# Mutations in an antibody Fv against ribosomal protein bL21

The target was large ribosomal subunit protein bL21 from an Anaerolineales bacterium.

Target sequence: MKFAIVESGGKQYRAVEGTTIDVDRLAHEVGKKFDFERVLLVADGDTVSVGTPTVSVKVSATVVDHIKGPKVLSFKYRPKKRIRVRGGNRAHYTRLKIESIG

Starting Fv, with the heavy chain (HC) and light chain (LC) each numbered sequentially: VH: QVQLQESGPGLVEPSGTLSLTCAVSGGSISNDHSWTWVRQTPGTGLEWIGEILPKGLAQYNPSLKSRVTISVDKSKNQFSLKLSSVIAADTAAYYCARLPELVGNFDYWGQGTLVTVSS VL: DIQMTQSPSSLSASVGDRVSITCRASQNISDKLNWYQQKPGKAPKLLINAASTLQSGVPSRVSGSGSGTDFTLTISSLQSEDFATYYCQQGAIVLLTFGQGTKVEIK

Predicted structure:
């Protein structure tokens, strides 16, 4: 079984070939296949490639969907004001299927 | 089937080094799995310390990274934890555990060992 | 970092009761959520991985559900051996984090 550590948006994700991960929103459209720019580690059975900081081994993914997280109410830090609700903010994510590692 | 057992001193002086070993039996340490240290206190709950693949690649909790080393001895089927410059807050139950293929779950655990940092 | 928040912190129940424990992640972790049972003086035991996949030897009265940020562990008919503390844990990113635990006590 092949697995990797991939970096996206400053976060390091645990990726197993054939599974999905949700990363911070990417600009790719649904259905687009791409390679991760930053791969930190790849393991394939007894073979381990370690980045310093990255490895050249390719990790390919397909965009499955874009997902919005729960609404987070915003407030202003003001001494005399109560929290004001203005159309919520939502974290945006991209769901990726890990197609191949190396 | 796979069994893990921690060993090492239960009492460590402040500023000293906490040193533990995990013996793996009923299976071989292999590149397919990461071998993990986790600690537990009533105040901080369960905390992942770090993990190692048998080729010596380690990942550490950023909060501990400057003080922690995890290593593996394949010939003894063991891996170890060293935590330097210990303080009272490092008093905890220490567990070794297996993390299959970086999947991020702990399927086998040692029995745990209490380590006290005495002042 | 991904913070994991469990609710409730504790609950009291009787044998035969249905109990549910929730876990919320501070960001989307898809199905990368695990559940553990821990009894006093013992190591945690993995019950469920990938939100809903039961481990071998775990009784079918235990189930897990959820995806994204909200997850639930359910015990459909509580037995005496189920009185323990339960932890959720995310495995989505390199830094693994646990919930603070939920203690299930006998009423």
């Amino acid at each position: 079984m092949k697995f990797a550590i991939v970096e996206s948006g400053g976060k390091q994700y645990r990726a197993v070939e054939g599974t999905t991960i949700d990363v911070d929103r990417l600009a790719h459209e649904v259905g687009k296949k791409f390679d991760f720019e930053r791969v930190l580690l790849v393991a394939d059975g007894d073979t381990v490639s370690v980045g310093t900081p990255t490895v050249s081994v390719k990790v390919s993914a397909t965009v499955v969907d874009h997902i919005k997280g729960p609404k987070v109410l915003s407030f202003k830090y003001r001494p005399k004001k109560r929290i004001r609700v203005r159309g919520g903010n939502r974290a945006h994510y991209t769901r990726l299927k890990i197609e191949s590692i190396g | 089937q796979v069994q893990l057992q921690e060993s090492g001193p239960g009492l460590v002086e402040p500023s000293g080094t906490l040193s533990l070993t995990c013996a793996v039996s009923g299976g071989s340490i292999s590149n397919d799995h990461s071998w993990t240290w986790v600690r537990q206190t009533p105040g901080t709950g369960l905390e992942w310390i770090g993990e190692i693949l048998p080729k010596g690649l380690a990942q550490y909790n950023p909060s501990l990274k400057s003080r922690v080393t995890i290593s593996v001895d394949k010939s003894k089927n063991q891996f170890s934890l060293k935590l330097s410059s210990v303080i009272a807050a490092d008093t905890a139950a220490y567990y070794c555990a297996r993390l299959p293929e970086l999947v991020g779950n702990f399927d086998y655990w040692g029995q745990g060992t209490l380590v006290t940092v005495s002042s | 970092d991904i913070q994991m928040t469990q609710s409730p912190s504790s609950l009291s129940a009787s044998v035969g009761d249905r109990v549910s424990i929730t876990c919320r992640a501070s960001q989307n972790i898809s199905d990368k959520l695990n559940w553990y049972q821990q009894k006093p003086g013992k190591a945690p035991k993995l019950l469920i991985n990938a939100a809903s996949t039961l481990q071998s030897g775990v009784p079918s009265r235990v189930s897990g559900s959820g995806s994204g940020t909200d997850f639930t562990l359910t015990i459909s008919s509580l037995q005496s051996e189920d009185f323990a503390t339960y932890y959720c844990q995310q495995g989505a990113i390199v830094l693994l984090t646990f919930g603070q635990g939920t203690k299930v006590e006998i009423k």

All structures and binding effects here are model predictions, and experiments might show otherwise.

## Step 1: HC E51Y

HC E51Y, in CDR-H2, was predicted to destabilize the complex severely, so the starting design remained the running best. The glutamate had formed a salt bridge with target R14, whereas the tyrosine variant could not be placed reliably on the target. The loss of the charge pair, the bulk of the ring, or both may have been responsible.

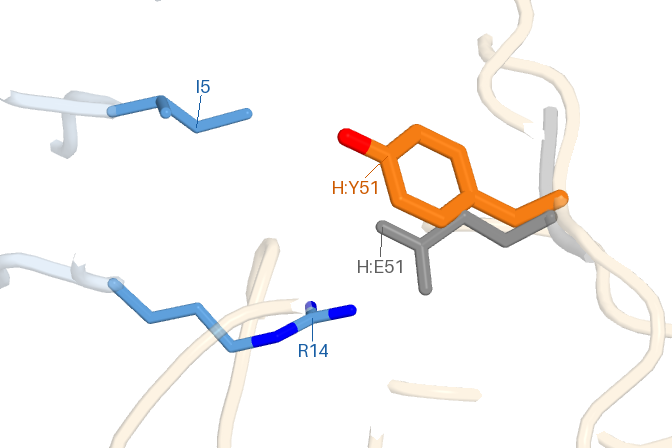
HC E51Y overlaid on the earlier pose, with the old side chain in gray, the new one in orange, and target I5 and R14 in blue. In every panel, a dashed line is a polar contact in that particular model; the text counts only contacts that most of the models share.

## Step 2: LC A92L

LC A92L, in CDR-L3, came out ahead in the prediction and became the running best. The alanine had offered only a backbone-to-backbone hydrogen bond with target R14. Leucine kept that bond and also packed against target Y13 and I21, probably covering hydrophobic surface that a methyl group could not reach.

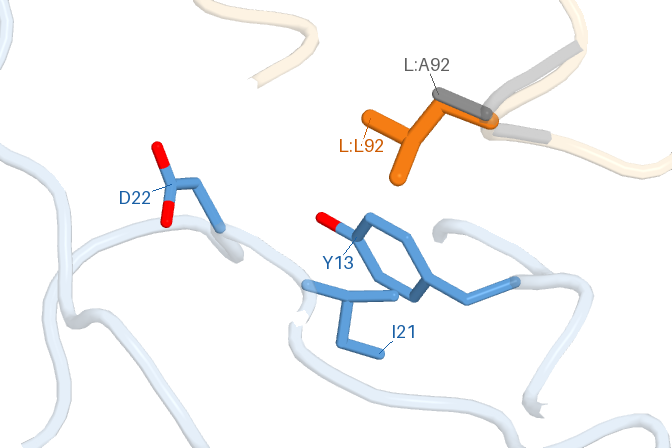
LC A92L with target Y13, I21 and D22.

## Step 3: LC V94Y

In the same loop, LC V94Y fell far behind in the prediction and was dropped. The valine had rested against target I5 and Q12 while its backbone hydrogen-bonded to target Q12 and R14. No dependable binding mode emerged with tyrosine. Where two backbones lie this close, a large ring may simply have had no room.

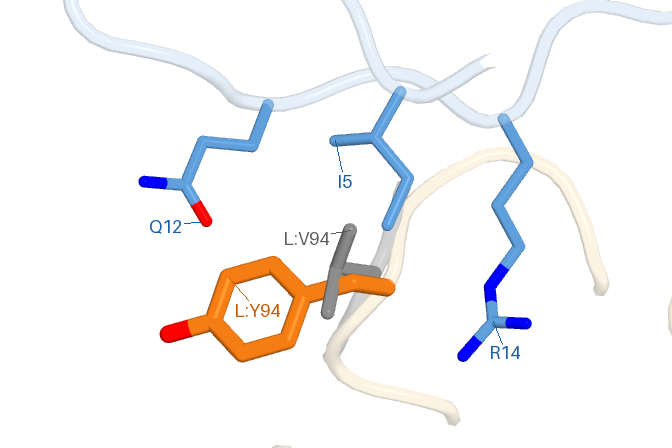
LC V94Y overlaid on the earlier pose, with target I5, Q12 and R14.

## Step 4: HC L57Y

The CDR-H2 mutation HC L57Y was predicted to stabilize the complex and was carried forward. Leucine and tyrosine both contacted target L41 and V50, so no new partner explained the gain. A broad, flat ring may have covered these aliphatic side chains more fully.

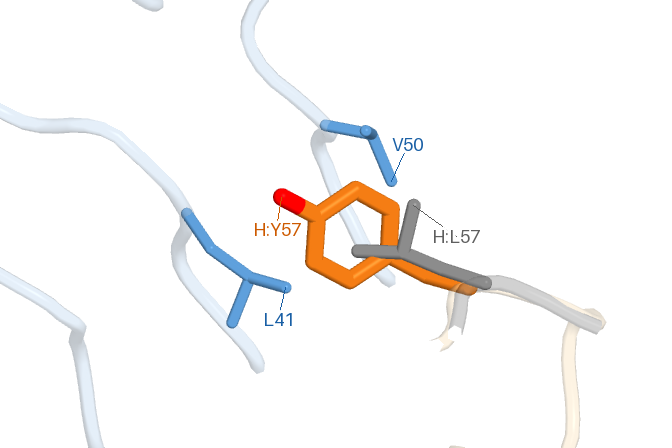
HC L57Y with target L41 and V50.

## Step 5: HC L102E

A large destabilization was predicted for HC L102E, in CDR-H3, and the leucine was retained. It had touched target F3 in the starting design but had no consistent partner in the running best. Glutamate reached target M1, while HC Q59 lost contact with target I5. Placing a carboxylate near largely nonpolar surface may have cost more in lost hydration than the new contact returned.

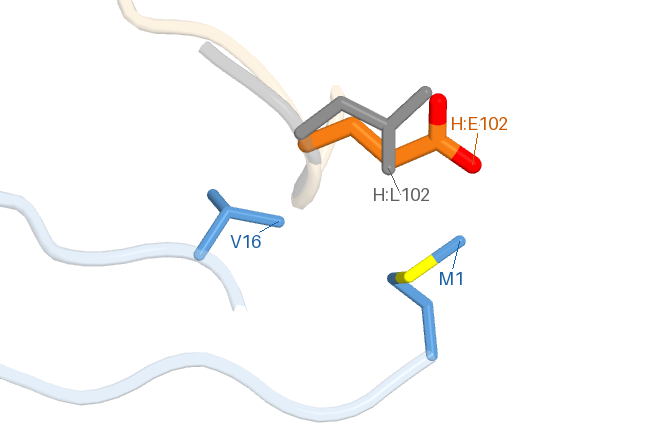
HC L102E with target M1 and V16.

## Step 6: HC L102I

HC L102I came out about level with the running best in the prediction and was not adopted. Unlike the leucine, isoleucine packed against target F3 and I5, and its backbone hydrogen-bonded to target R14. Target I5 also exchanged its contact with HC Q59 for one with HC Y57. The added contacts brought no net benefit, which suggested that staying nonpolar mattered more here than exact shape.

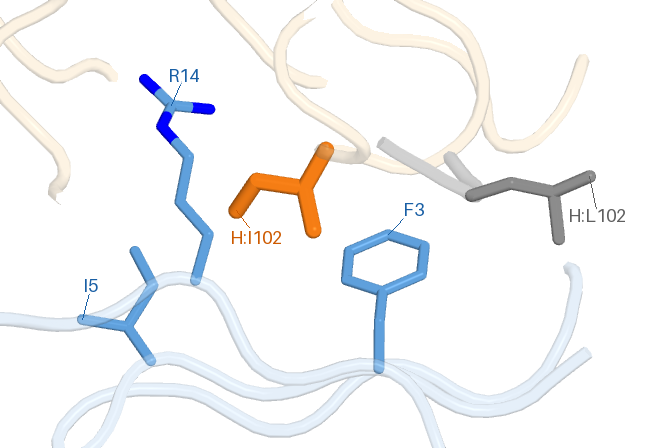
HC L102I with target F3, I5 and R14, with the earlier binder overlaid on the new pose.

## Step 7: HC E101W

HC E101W, also in CDR-H3, was predicted to stabilize the complex and gave the new running best. In the preceding design the glutamate had contacted only target F3, whereas tryptophan spanned target F3, I5 and R14. Elsewhere, HC D32 lost its contact with target G45. An indole can cover hydrophobic side chains and lie along an arginine, which plausibly suited this mixed patch.

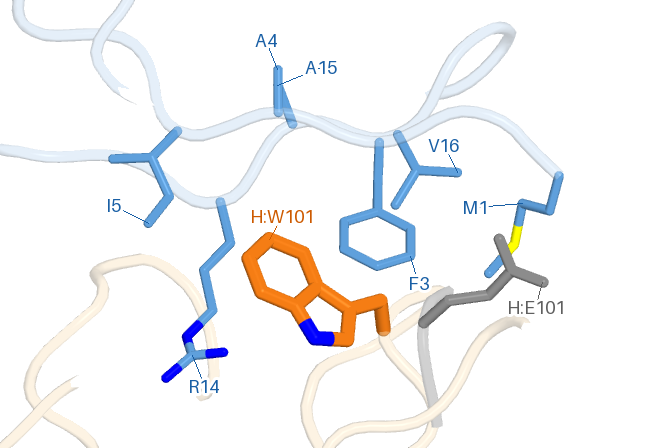
HC E101W with target M1, F3, I5, R14 and neighboring residues.

## Step 8: LC S30V

With LC S30V, in CDR-L1, the design came out far behind in the prediction, and the serine stayed. Both residues lay against target D22. Two other contacts disappeared, HC L53 with target V48 and LC I93 with target Q12, but these did not clearly explain so large a penalty. A branched, nonpolar side chain may have crowded the target aspartate or shielded it from water.

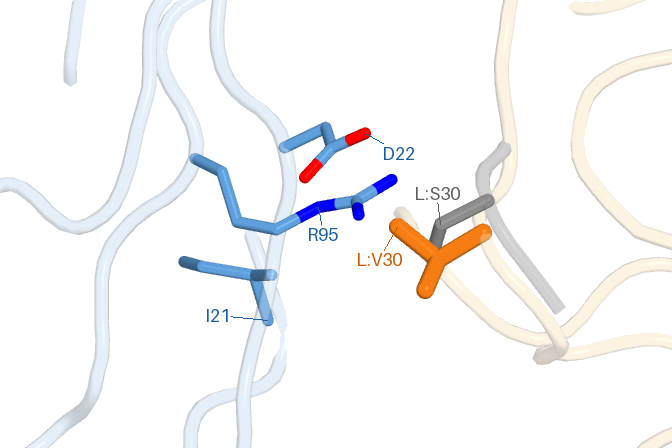
LC S30V with target I21, D22 and R95.

## Step 9: HC D32N

HC D32N, in CDR-H1, left predicted stability essentially unchanged and was not kept. In the running best, the aspartate packed against target M1 and hydrogen-bonded to its backbone. Asparagine only grazed target M1, F3 and G45, and HC L53 lost contact with target V48. Neither the negative charge nor that hydrogen bond therefore appeared essential.

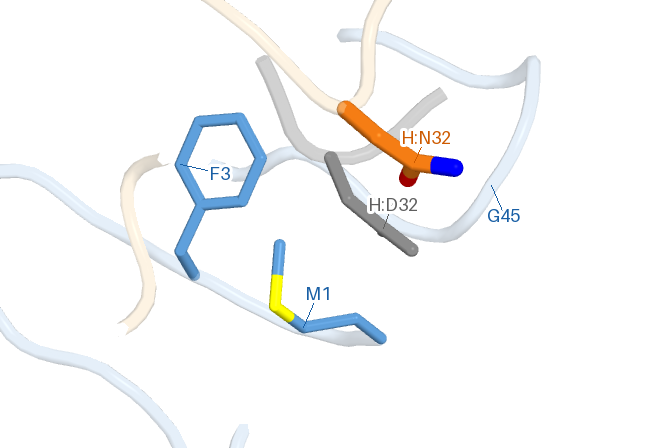
HC D32N with target M1, F3 and G45.

## Step 10: HC D32V

At the same position, HC D32V came out behind in the prediction and was discarded. Valine traded the interactions with target M1 for packing against target F3 and G45. The contacts of HC L53 with target V48 and HC Q59 with target I5 were also lost. Since asparagine had been tolerated, lost polarity or added branching seemed a likelier cause than lost charge.

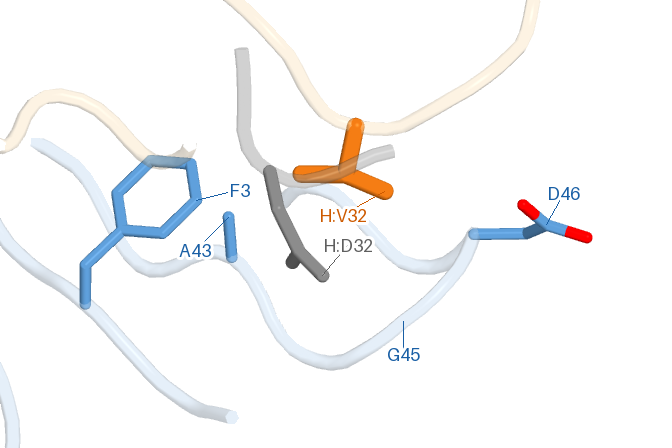
HC D32V with target F3, A43, G45 and D46, with the earlier binder overlaid on the new pose.

## Step 11: LC K32F

LC K32F, in CDR-L1, was predicted to destabilize the complex greatly, leaving the running best as it was. The lysine had hydrogen-bonded to the backbone of target T20. With phenylalanine, the Fv's placement was too uncertain for contacts to be assigned. A phenyl ring cannot replace that hydrogen bond, and it may also have fitted poorly where a flexible chain had been.

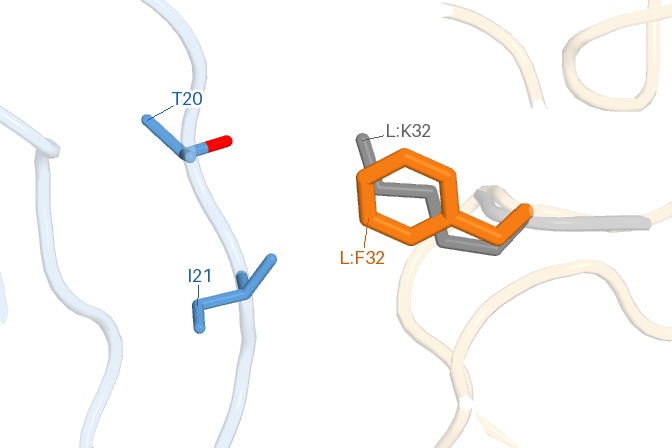
LC K32F overlaid on the earlier pose, with target T20 and I21.

## Step 12: HC L53D

The prediction put HC L53D, in CDR-H2, far behind the running best, and it was rejected. The leucine had sat against a hydrophobic cluster formed by target F3, L41 and V48. The aspartate variant yielded no trustworthy model of the complex. A shorter, charged side chain probably gave up that packing and found nothing there to offset its charge.

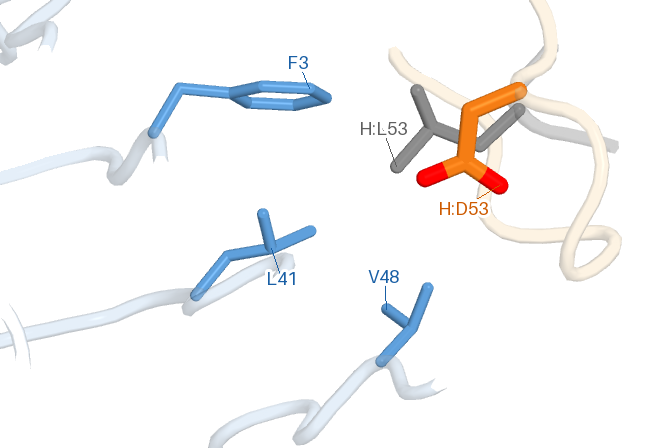
HC L53D overlaid on the earlier pose, with target F3, L41 and V48.

## Step 13: HC W101F

HC W101F was predicted to destabilize the complex, so CDR-H3 kept its tryptophan. Phenylalanine still contacted target F3 but no longer reached target I5 or R14. HC L102 gained a contact with target V16, and HC L53 lost the one with target V48. Aromatic character alone was apparently insufficient, and the wider span of the indole seemed to matter.

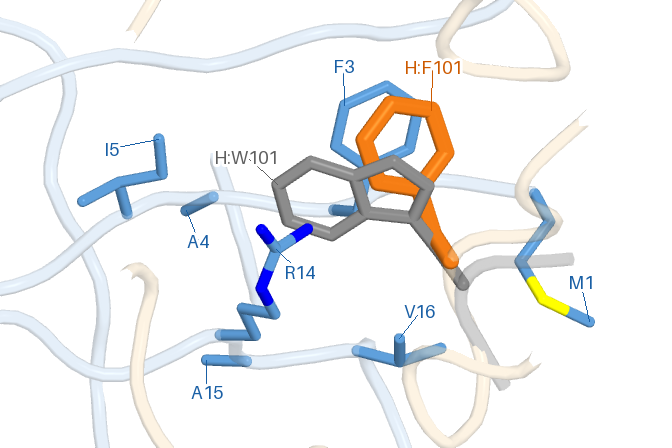
HC W101F with target F3, I5, R14, V16 and neighboring residues.

## Step 14: HC D32I

Back in CDR-H1, HC D32I fell behind in the prediction and was not carried forward. Isoleucine lay against target G45 and lacked the aspartate's packing and hydrogen bond with target M1, which HC L102 now touched. The result echoed that of valine, supporting the inference that this site preferred a small polar residue to a branched hydrophobic one.

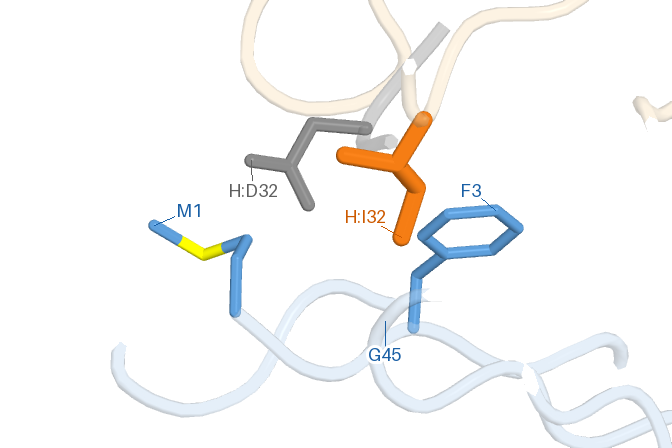
HC D32I with target M1, F3 and G45.

## Step 15: LC L92D

For LC L92D, in CDR-L3, the predicted destabilization was large, and the leucine was kept. Aspartate merely brushed target Y13 and R14, losing the packing against target Y13 and I21 and the backbone bond to target R14. Elsewhere, LC N28 no longer packed against target D22, nor HC L53 against target V48. HC Q59 left target I5 to hydrogen-bond with target Q12, while HC Y57 picked up target I5. Together with the gain from LC A92L, this pointed to a hydrophobic site that accommodated a carboxylate poorly.

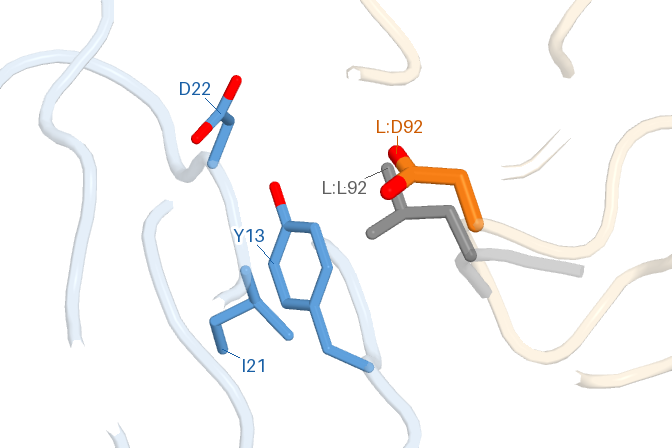
LC L92D with target Y13, I21 and D22.

## Step 16: HC Y57F

HC Y57F, in CDR-H2, made no appreciable difference in the prediction, and the tyrosine remained. Phenylalanine preserved the contacts with target L41 and V50 and added target I5, while HC L53 lost target V48. The hydroxyl thus seemed dispensable, leaving the ring as the likely source of the earlier gain over leucine.

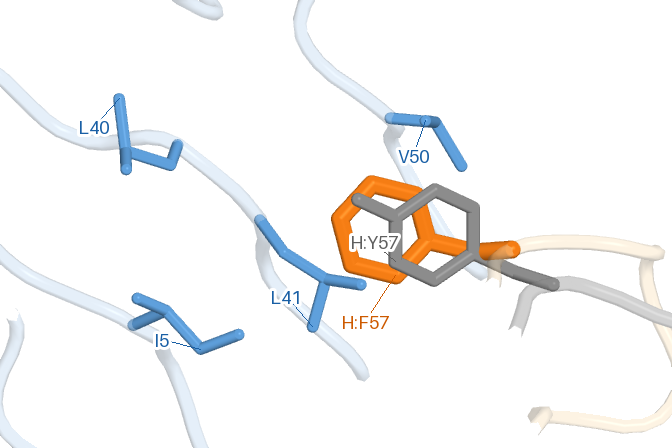
HC Y57F with target I5, L40, L41 and V50.

## Final design: HC L57Y + HC E101W + LC A92L

The best design overall carried HC L57Y + HC E101W + LC A92L and came out far ahead of the starting Fv in the prediction.

Final sequence: VH: QVQLQESGPGLVEPSGTLSLTCAVSGGSISNDHSWTWVRQTPGTGLEWIGEILPKGYAQYNPSLKSRVTISVDKSKNQFSLKLSSVIAADTAAYYCARLPWLVGNFDYWGQGTLVTVSS VL: DIQMTQSPSSLSASVGDRVSITCRASQNISDKLNWYQQKPGKAPKLLINAASTLQSGVPSRVSGSGSGTDFTLTISSLQSEDFATYYCQQGLIVLLTFGQGTKVEIK

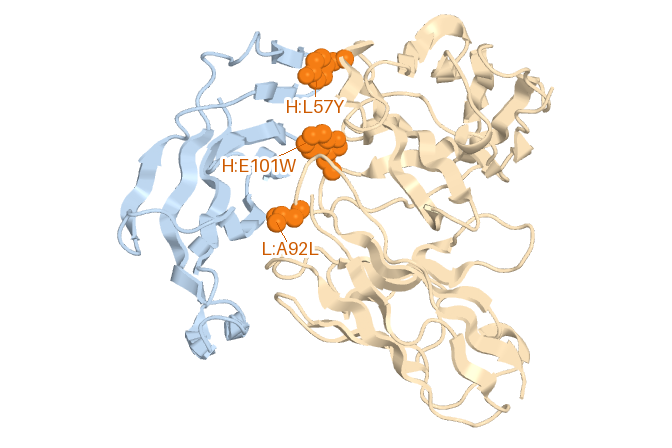
The whole final complex, with the target in pale blue, the binder in pale orange, and the side chains of HC Y57, HC W101 and LC L92 as orange spheres.

## What the predictions favored against bL21

The predictions favored larger hydrophobic or aromatic side chains at three sites on the target's strands. These were leucine at LC 92 against target Y13 and I21, tyrosine or phenylalanine at HC 57 against target L41 and V50, and tryptophan at HC 101 across target F3, I5 and R14. They also favored keeping the hydrophobic HC L53 on target F3, L41 and V48, and the compact LC V94 beside target I5 and Q12.

Polar interactions accompanied this packing in the confidently modelled final complex. The backbone of LC 92–94 hydrogen-bonded to target Q12 and R14, the acidic HC E51 paired with target R14, and LC K32 donated a hydrogen bond to the backbone of target T20. LC Q27 and LC N28 bonded to target K11 and D22, respectively, but were never varied. Small polar residues were preferred at LC 30 (serine) and HC 32 (aspartate or asparagine), while HC 102 accepted leucine or isoleucine.

The predictions argued against acidic residues at HC 53, HC 102 and LC 92, aromatic rings at HC 51, LC 32 and LC 94, and β-branched hydrophobic residues at LC 30 and HC 32. Added bulk was favored where it met nonpolar target surface and left the salt bridge and backbone hydrogen bonds intact.